# Substitutions in a minibinder against a bacterial AMP-binding enzyme

The binder covers a surface of strands, loops and a short helix on a bacterial AMP-binding enzyme, where hydrophobic side chains lie among charged ones. It is a 63-residue minibinder that meets this surface with helices 1 and 3. All structures and outcomes are computed predictions, and experiments might show otherwise.

Target sequence: MIVSAGYNIAGPEVEEALMRHPDVVEAAVIGRPDEARGHVVVAFAVLRAGARSDTEALRAFVKTELAPYKCPREIVLLDSLPRTATGKLQRFLLRTGSETGTDATADTHDDQR

Starting binder: PPNPYAREDEETIYRTLVRLGKGGLSNKEIDRYIRRLERVARRNPEYKEIAEGIIEMLRKKLQ

Co-folded model of the target and the binder:
Amino acid sequence: MIVSAGYNIAGPEVEEALMRHPDVVEAAVIGRPDEARGHVVVAFAVLRAGARSDTEALRAFVKTELAPYKCPREIVLLDSLPRTATGKLQRFLLRTGSETGTDATADTHDDQR
Amino acid sequence: PPNPYAREDEETIYRTLVRLGKGGLSNKEIDRYIRRLERVARRNPEYKEIAEGIIEMLRKKLQ
């Protein structure tokens, strides 16, 4: 879950919206720190061979699919997304993985060890 | 305990992916990013797998 200006944004929802574009083969979405909004949405996308869309075309498409606050601040085109040694797609488990890894977001001063 | 390098290593990963997306990496730049990501992989178990995946992406760009 990405929190931007007090809104909760589900990374998978943004990824699914991007993948509705006919040129987009894969997408991964992360949150990044931002002074004003707390976090902003950044998307990485892989296009099919022969695709001619650019990042502005993708942003314009996503704006028709999602509420404005969910739209990526930045879309980065890549030839591929990183994969494990077994070839499994990695979805950039940076800050976006923290919420799925623990349900308790409030680590207290109580040292449980 | 939290990884004391987490923010620095996250930034390294993000910057590397952004730079890959711009294209036109020289072999010298690629080697520099690989060295940074190897350090990430050694000191941050949470990011080891993704750092190694990006290293493979960078190696495919070497000329």

Each step modifies the parent sequence, the best design so far, and is compared with it.

## Step 1: E to K at position 10

Binder E10, in helix 1, rests against target L94 and R95. Lysine here likely makes a poorer binder. K10 hydrogen-bonds to the target's G31 backbone and touches T96, while binder R15 comes near target R32, suggesting that added positive charge suits this region poorly.

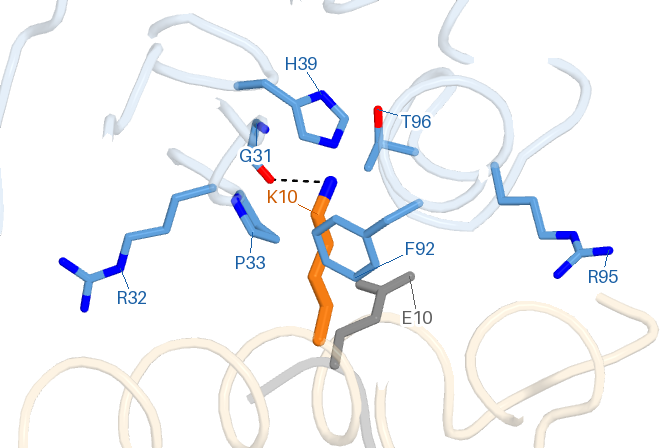
E to K at position 10 near target G31, R95 and T96, with the old side chain gray, the new orange and target residues blue. Each close-up shows one of several predicted models, with close polar atoms joined by dashes; the description keeps to bonds found in a majority of the models.

## Step 2: E to D at position 11, Y to E at 14, V to N at 18, G to M at 21

Binder E11 forms a salt bridge with target R32; Y14 contacts target R32, F44 and E74; V18 and G21 skim the strands. Predicted binding deteriorates sharply. No reliable pose emerges, possibly in part because the aromatic ring is lost.

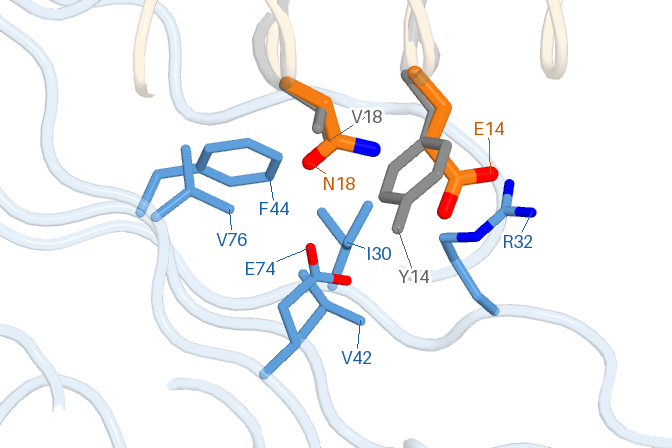
Y to E at position 14 and V to N at 18, overlaid on the parent's pose near target R32, F44 and E74.

## Step 3: Y to H at position 14, G to E at 21, Y to F at 47, K to I at 61

Binder Y14 and G21 face the strands, while in helix 3, Y47 touches target L94 and K61 pairs with target D79. Following these substitutions, the target is expected to be bound far worse. The binder cannot be placed confidently, and no single change can be blamed.

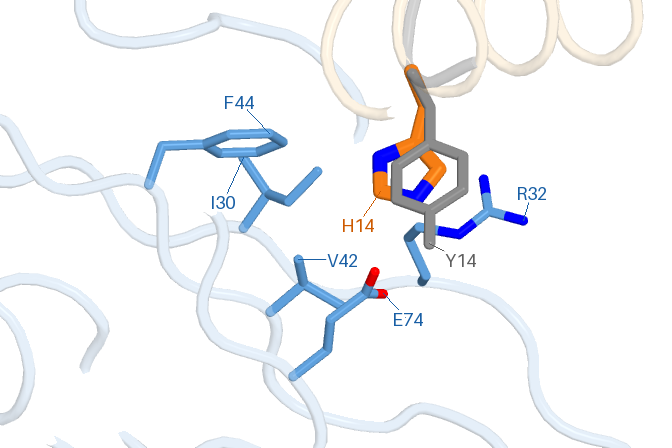
Y to H at position 14, overlaid on the parent's pose near target R32, F44 and E74.

## Step 4: I to R at position 54

Binder I54 sits against target P82, in a loop. The computed call for arginine is far worse. No dependable pose remains, probably because a long, charged side chain cannot replace a compact hydrophobic contact with proline.

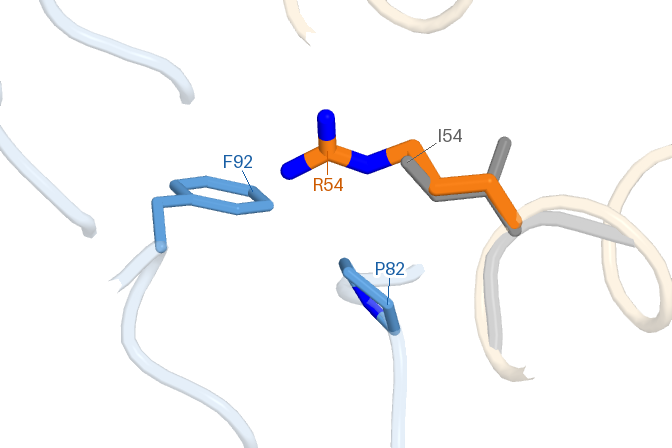
I to R at position 54, overlaid on the parent's pose near target P82 and F92.

## Step 5: E to R at position 56

Binder E56, in helix 3, has no lasting target contact. Arginine makes for a better predicted binder and is carried forward. R56 hydrogen-bonds to the target's R83 backbone and lies along T84 and A85; binder Y47 also gains a bond to the target's R95 backbone. Arginine plausibly helps by reaching the loop with hydrogen-bond donors that glutamate lacks.

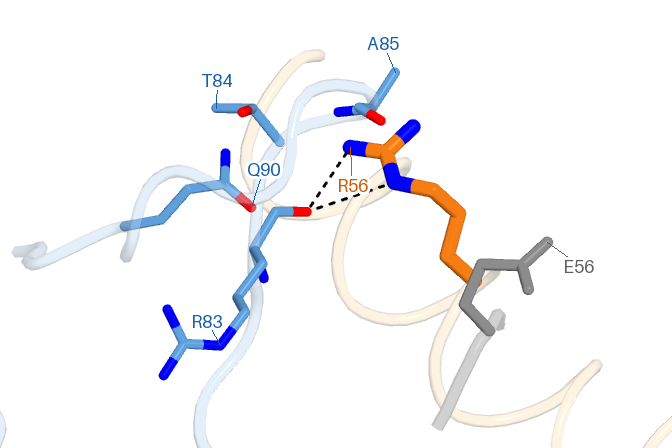
E to R at position 56 beside target R83, T84 and A85.

## Step 6: I to L at position 50

Binder I50 nestles against target P82, Q90 and F92. The leucine variant is likely on par with the parent sequence, which is retained. L50 keeps the P82 and F92 contacts, so similar hydrophobic bulk apparently suffices.

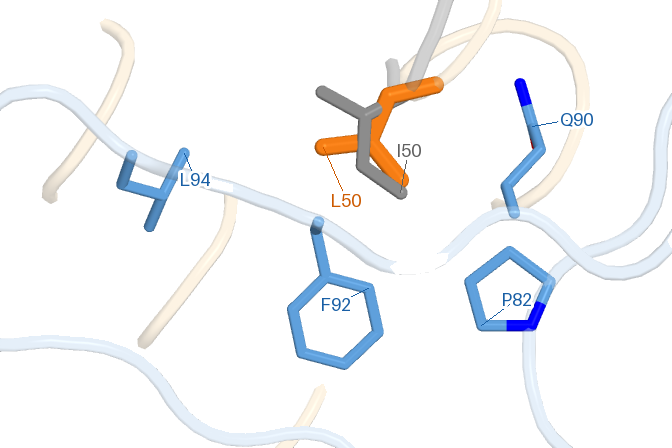
I to L at position 50 beside target P82, Q90 and F92.

## Step 7: Y to N at position 14, E to D at 49, R to K at 56, M to K at 57

Binder Y14, E49 and R56 hydrogen-bond to target E74, Q90 and R83, respectively; M57 covers target L81 and P82. Modelled binding deteriorates greatly. No convincing pose forms, perhaps because both helices lose nonpolar packing.

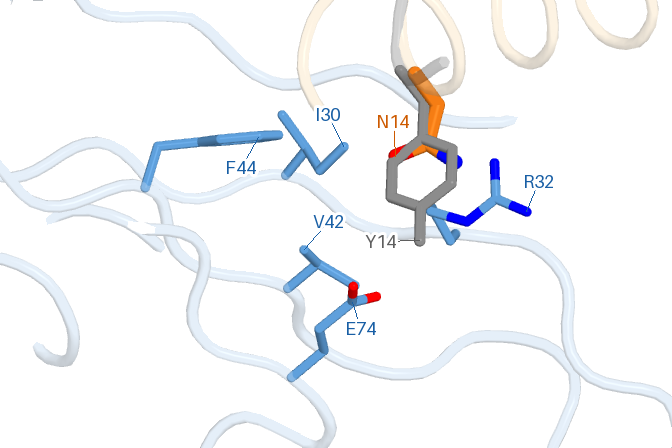
Y to N at position 14, overlaid on the parent's pose near target R32, V42 and E74.

## Step 8: L to S at position 20

Binder L20 only grazes target L78. With serine, the target is predicted to be bound far worse. The pose becomes uncertain, which so slight a contact does not explain; leucine may support the binder's own fold.

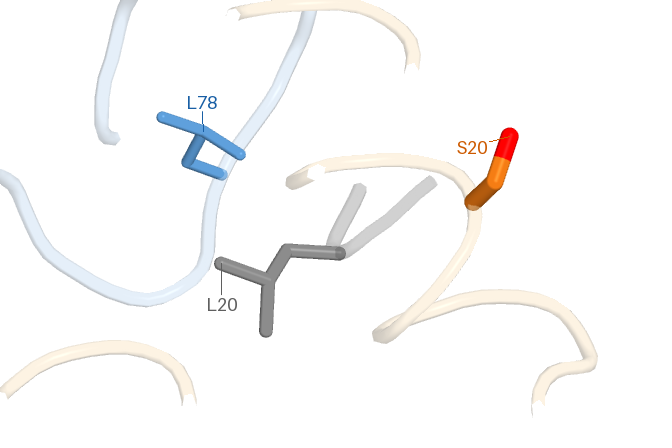
L to S at position 20, overlaid on the parent's pose near target L78.

## Step 9: L to F at position 20, Y to M at 47, I to Y at 50, R to F at 56

Binder L20 borders target L78, Y47 meets target L94 and R95, and I50 and R56 hold the P82 loop. The predicted verdict is far worse. Placement is unreliable; crowding by three new rings or loss of arginine's hydrogen bond could contribute.

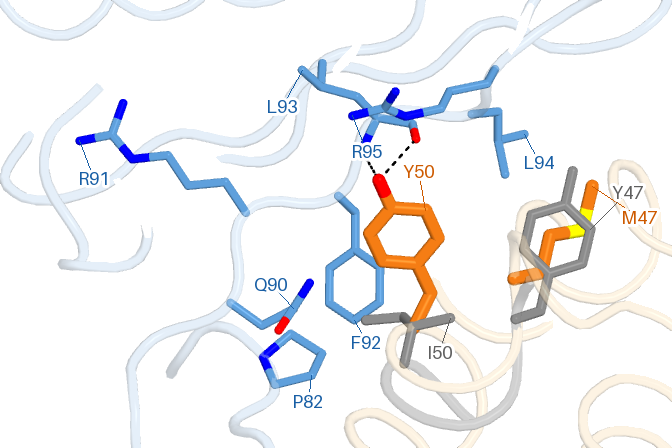
I to Y at position 50 and Y to M at 47 near target P82, F92 and L94.

## Step 10: I to M at position 13, G to F at 21, E to A at 49, R to Y at 56

Binder I13 touches target L94, G21 brushes target L77 and L78, and E49 and R56 bond to target Q90 and R83. These substitutions make for a much worse predicted binder. No clear pose results; phenylalanine may lack room, and tyrosine may substitute poorly for arginine.

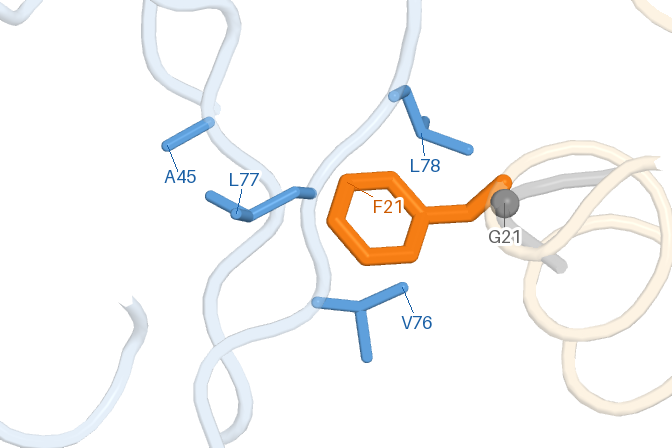
G to F at position 21, overlaid on the parent's pose near target V76, L77 and L78.

## Step 11: Y to E at position 14

Binder Y14 lies against target R32 and V42 and hydrogen-bonds to E74. Glutamate likely gives a poorer binder. E14 touches target I30 and forms a salt bridge with R32, but binder E11 loses its own bridge there, and binder E46 and Y47 lose their bonds to target R95. The new charge pair seemingly displaces an existing one while sacrificing tyrosine's hydrogen bond.

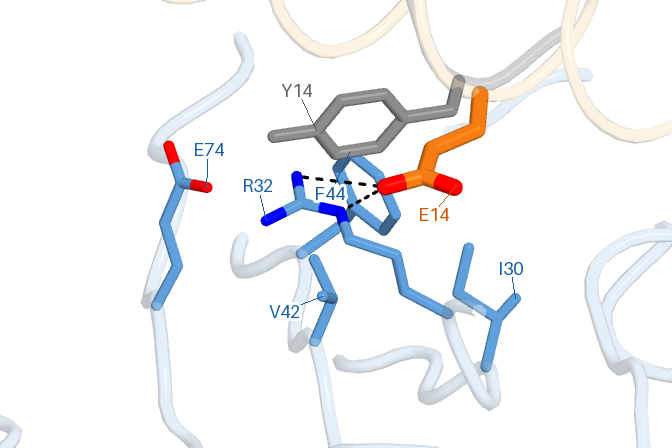
Y to E at position 14 beside target I30, R32 and E74.

## Step 12: I to V at position 50

Binder I50 contacts target P82, Q90 and F92. With valine, predicted binding remains comparable, and the parent sequence stands. V50 still reaches P82 and F92, which appears sufficient even though binder E10 and Y47 lose their bonds to the target's R95 backbone.

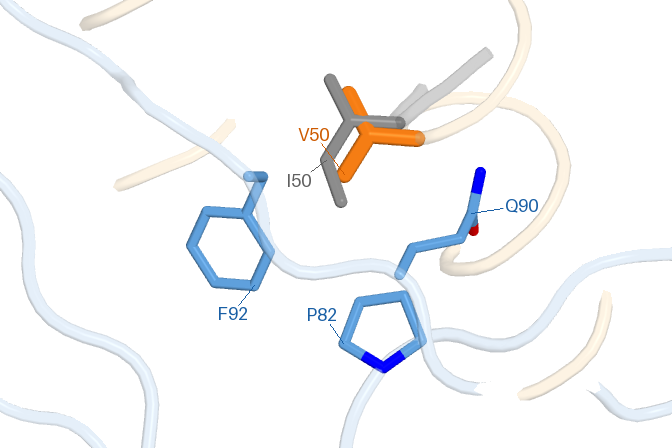
I to V at position 50 beside target P82, Q90 and F92.

## Step 13: R to Q at position 7, Y to L at 47, I to V at 50, G to E at 53

Binder R7 has no stable contact, Y47 engages target L94 and R95, and I50 and G53 face target P82. Afterwards, the target is expected to be bound far worse. The binder shifts, putting L47, V50 and E53 against target F92, L89 and P82, respectively. Valine alone is tolerated, implicating the other substitutions or their combination.

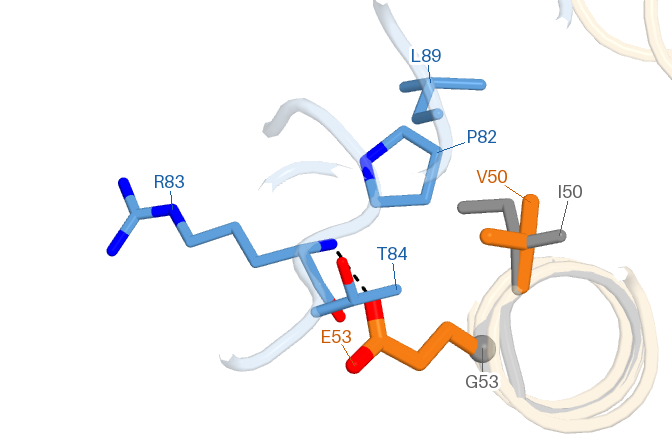
I to V at position 50 and G to E at 53 near target P82 and L89, with the parent overlaid on the variant's pose.

## Step 14: E to M at position 11, G to A at 21, Y to Q at 47, I to L at 50

Binder E11 pairs with target R32, G21 skims target L77 and L78, Y47 meets target L94 and R95, and I50 contacts target P82, Q90 and F92. The computed call is better, and all four substitutions enter the parent sequence.

M11 lies against target R32 and P33, and L50 against target P82, L93 and L94; A21 and Q47 make only glancing contact. Binder E10 leaves target L94 and R95 for P33, while binder R7 reaches target P33 and the G38 backbone. Closer engagement of this strand region may explain the gain. Leucine alone is neutral, and no single substitution can be credited.

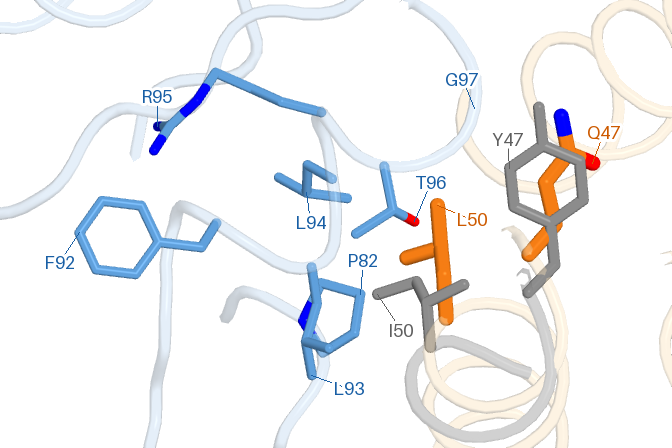
I to L at position 50 and Y to Q at 47 near target P82, L93, L94 and T96.

## Step 15: E to N at position 10, Y to E at 14, A to S at 21, L to F at 50

Binder E10 hydrogen-bonds to target H39, and Y14 to target R32 and E74; A21 borders a strand, and L50 spans target P82, L93 and L94. The variant is likely a much poorer binder. It docks differently, with N10 on target L93, E14 on T96, S21 on E74 and F50 on L78, L81 and P82. Losing tyrosine probably contributes, given step 11.

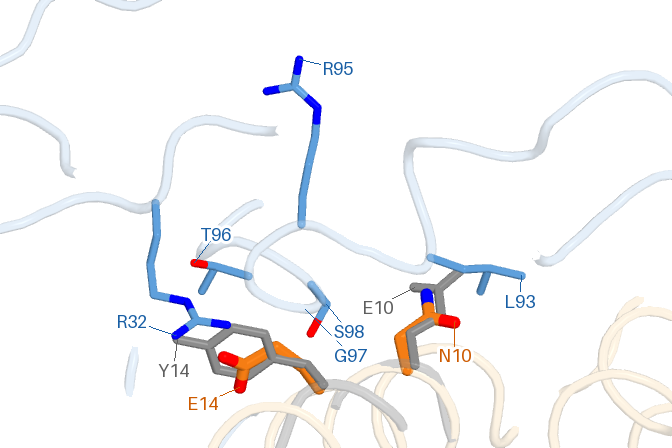
Y to E at position 14 and E to N at 10 near target L93 and T96, with the parent overlaid on the variant's pose.

## Step 16: R to L at position 7, E to L at 46, L to W at 50, G to L at 53

Binder R7 bonds to the backbones of target D34 and G38, E46 lacks a steady partner, and L50 and G53 face target P82. Predicted binding deteriorates. L7 keeps only target P33, L46 scarcely engages, W50 reaches target A28 and I30, and L53 meets target P82 and L89. The pose shifts, perhaps through added bulk, costing binder I54 its P82 contact and R56 its hydrogen bond.

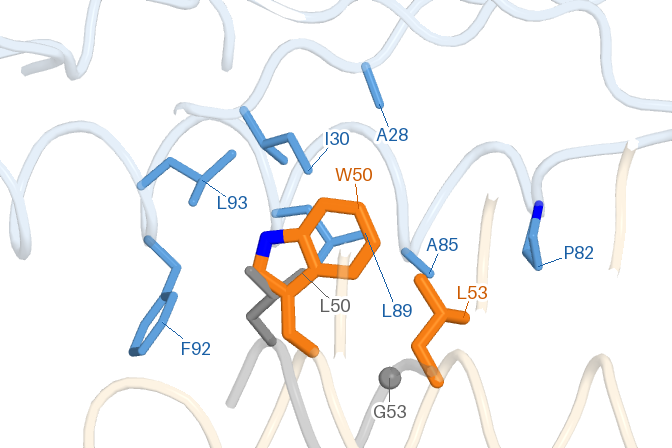
L to W at position 50 and G to L at 53 near target A28, I30, P82 and L89.

## The final design

The best design comes from step 14, retains the arginine from step 5, and is predicted to bind far better than the start.

Final sequence: PPNPYAREDEMTIYRTLVRLAKGGLSNKEIDRYIRRLERVARRNPEQKELAEGIIRMLRKKLQ

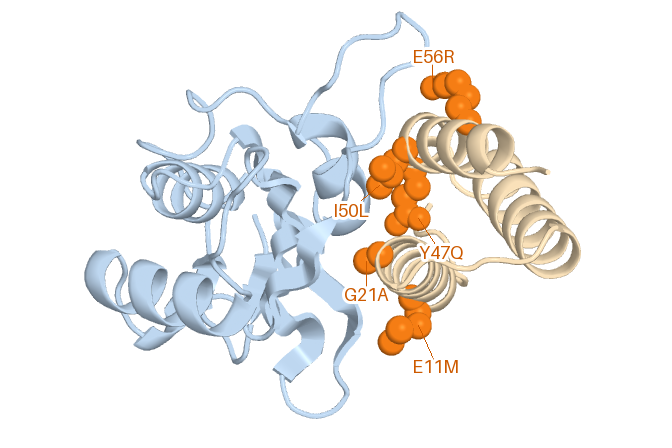
The final complex, with the target pale blue, the binder pale orange and side chains differing from the start as orange spheres.

## What the target wants from a binder

On binder helix 1, the predictions favor tyrosine at position 14, whose ring covers target I30 and V42 and which hydrogen-bonds to R32 and E74. Nearby, binder R7 and E10 supply hydrogen bonds, while M11 and L17 offer nonpolar contact to target P33 and F44, respectively. On helix 3, they favor moderately sized hydrophobic side chains at 50, 54 and 57 around target P82, with arginine at 56 reaching the loop backbone.

They disfavor lysine at binder position 10, glutamate at 14, serine at 20 and arginine at 54. Aromatic residues at 50 and large ones at 21 or 53 also look risky, although that evidence comes only from combined substitutions.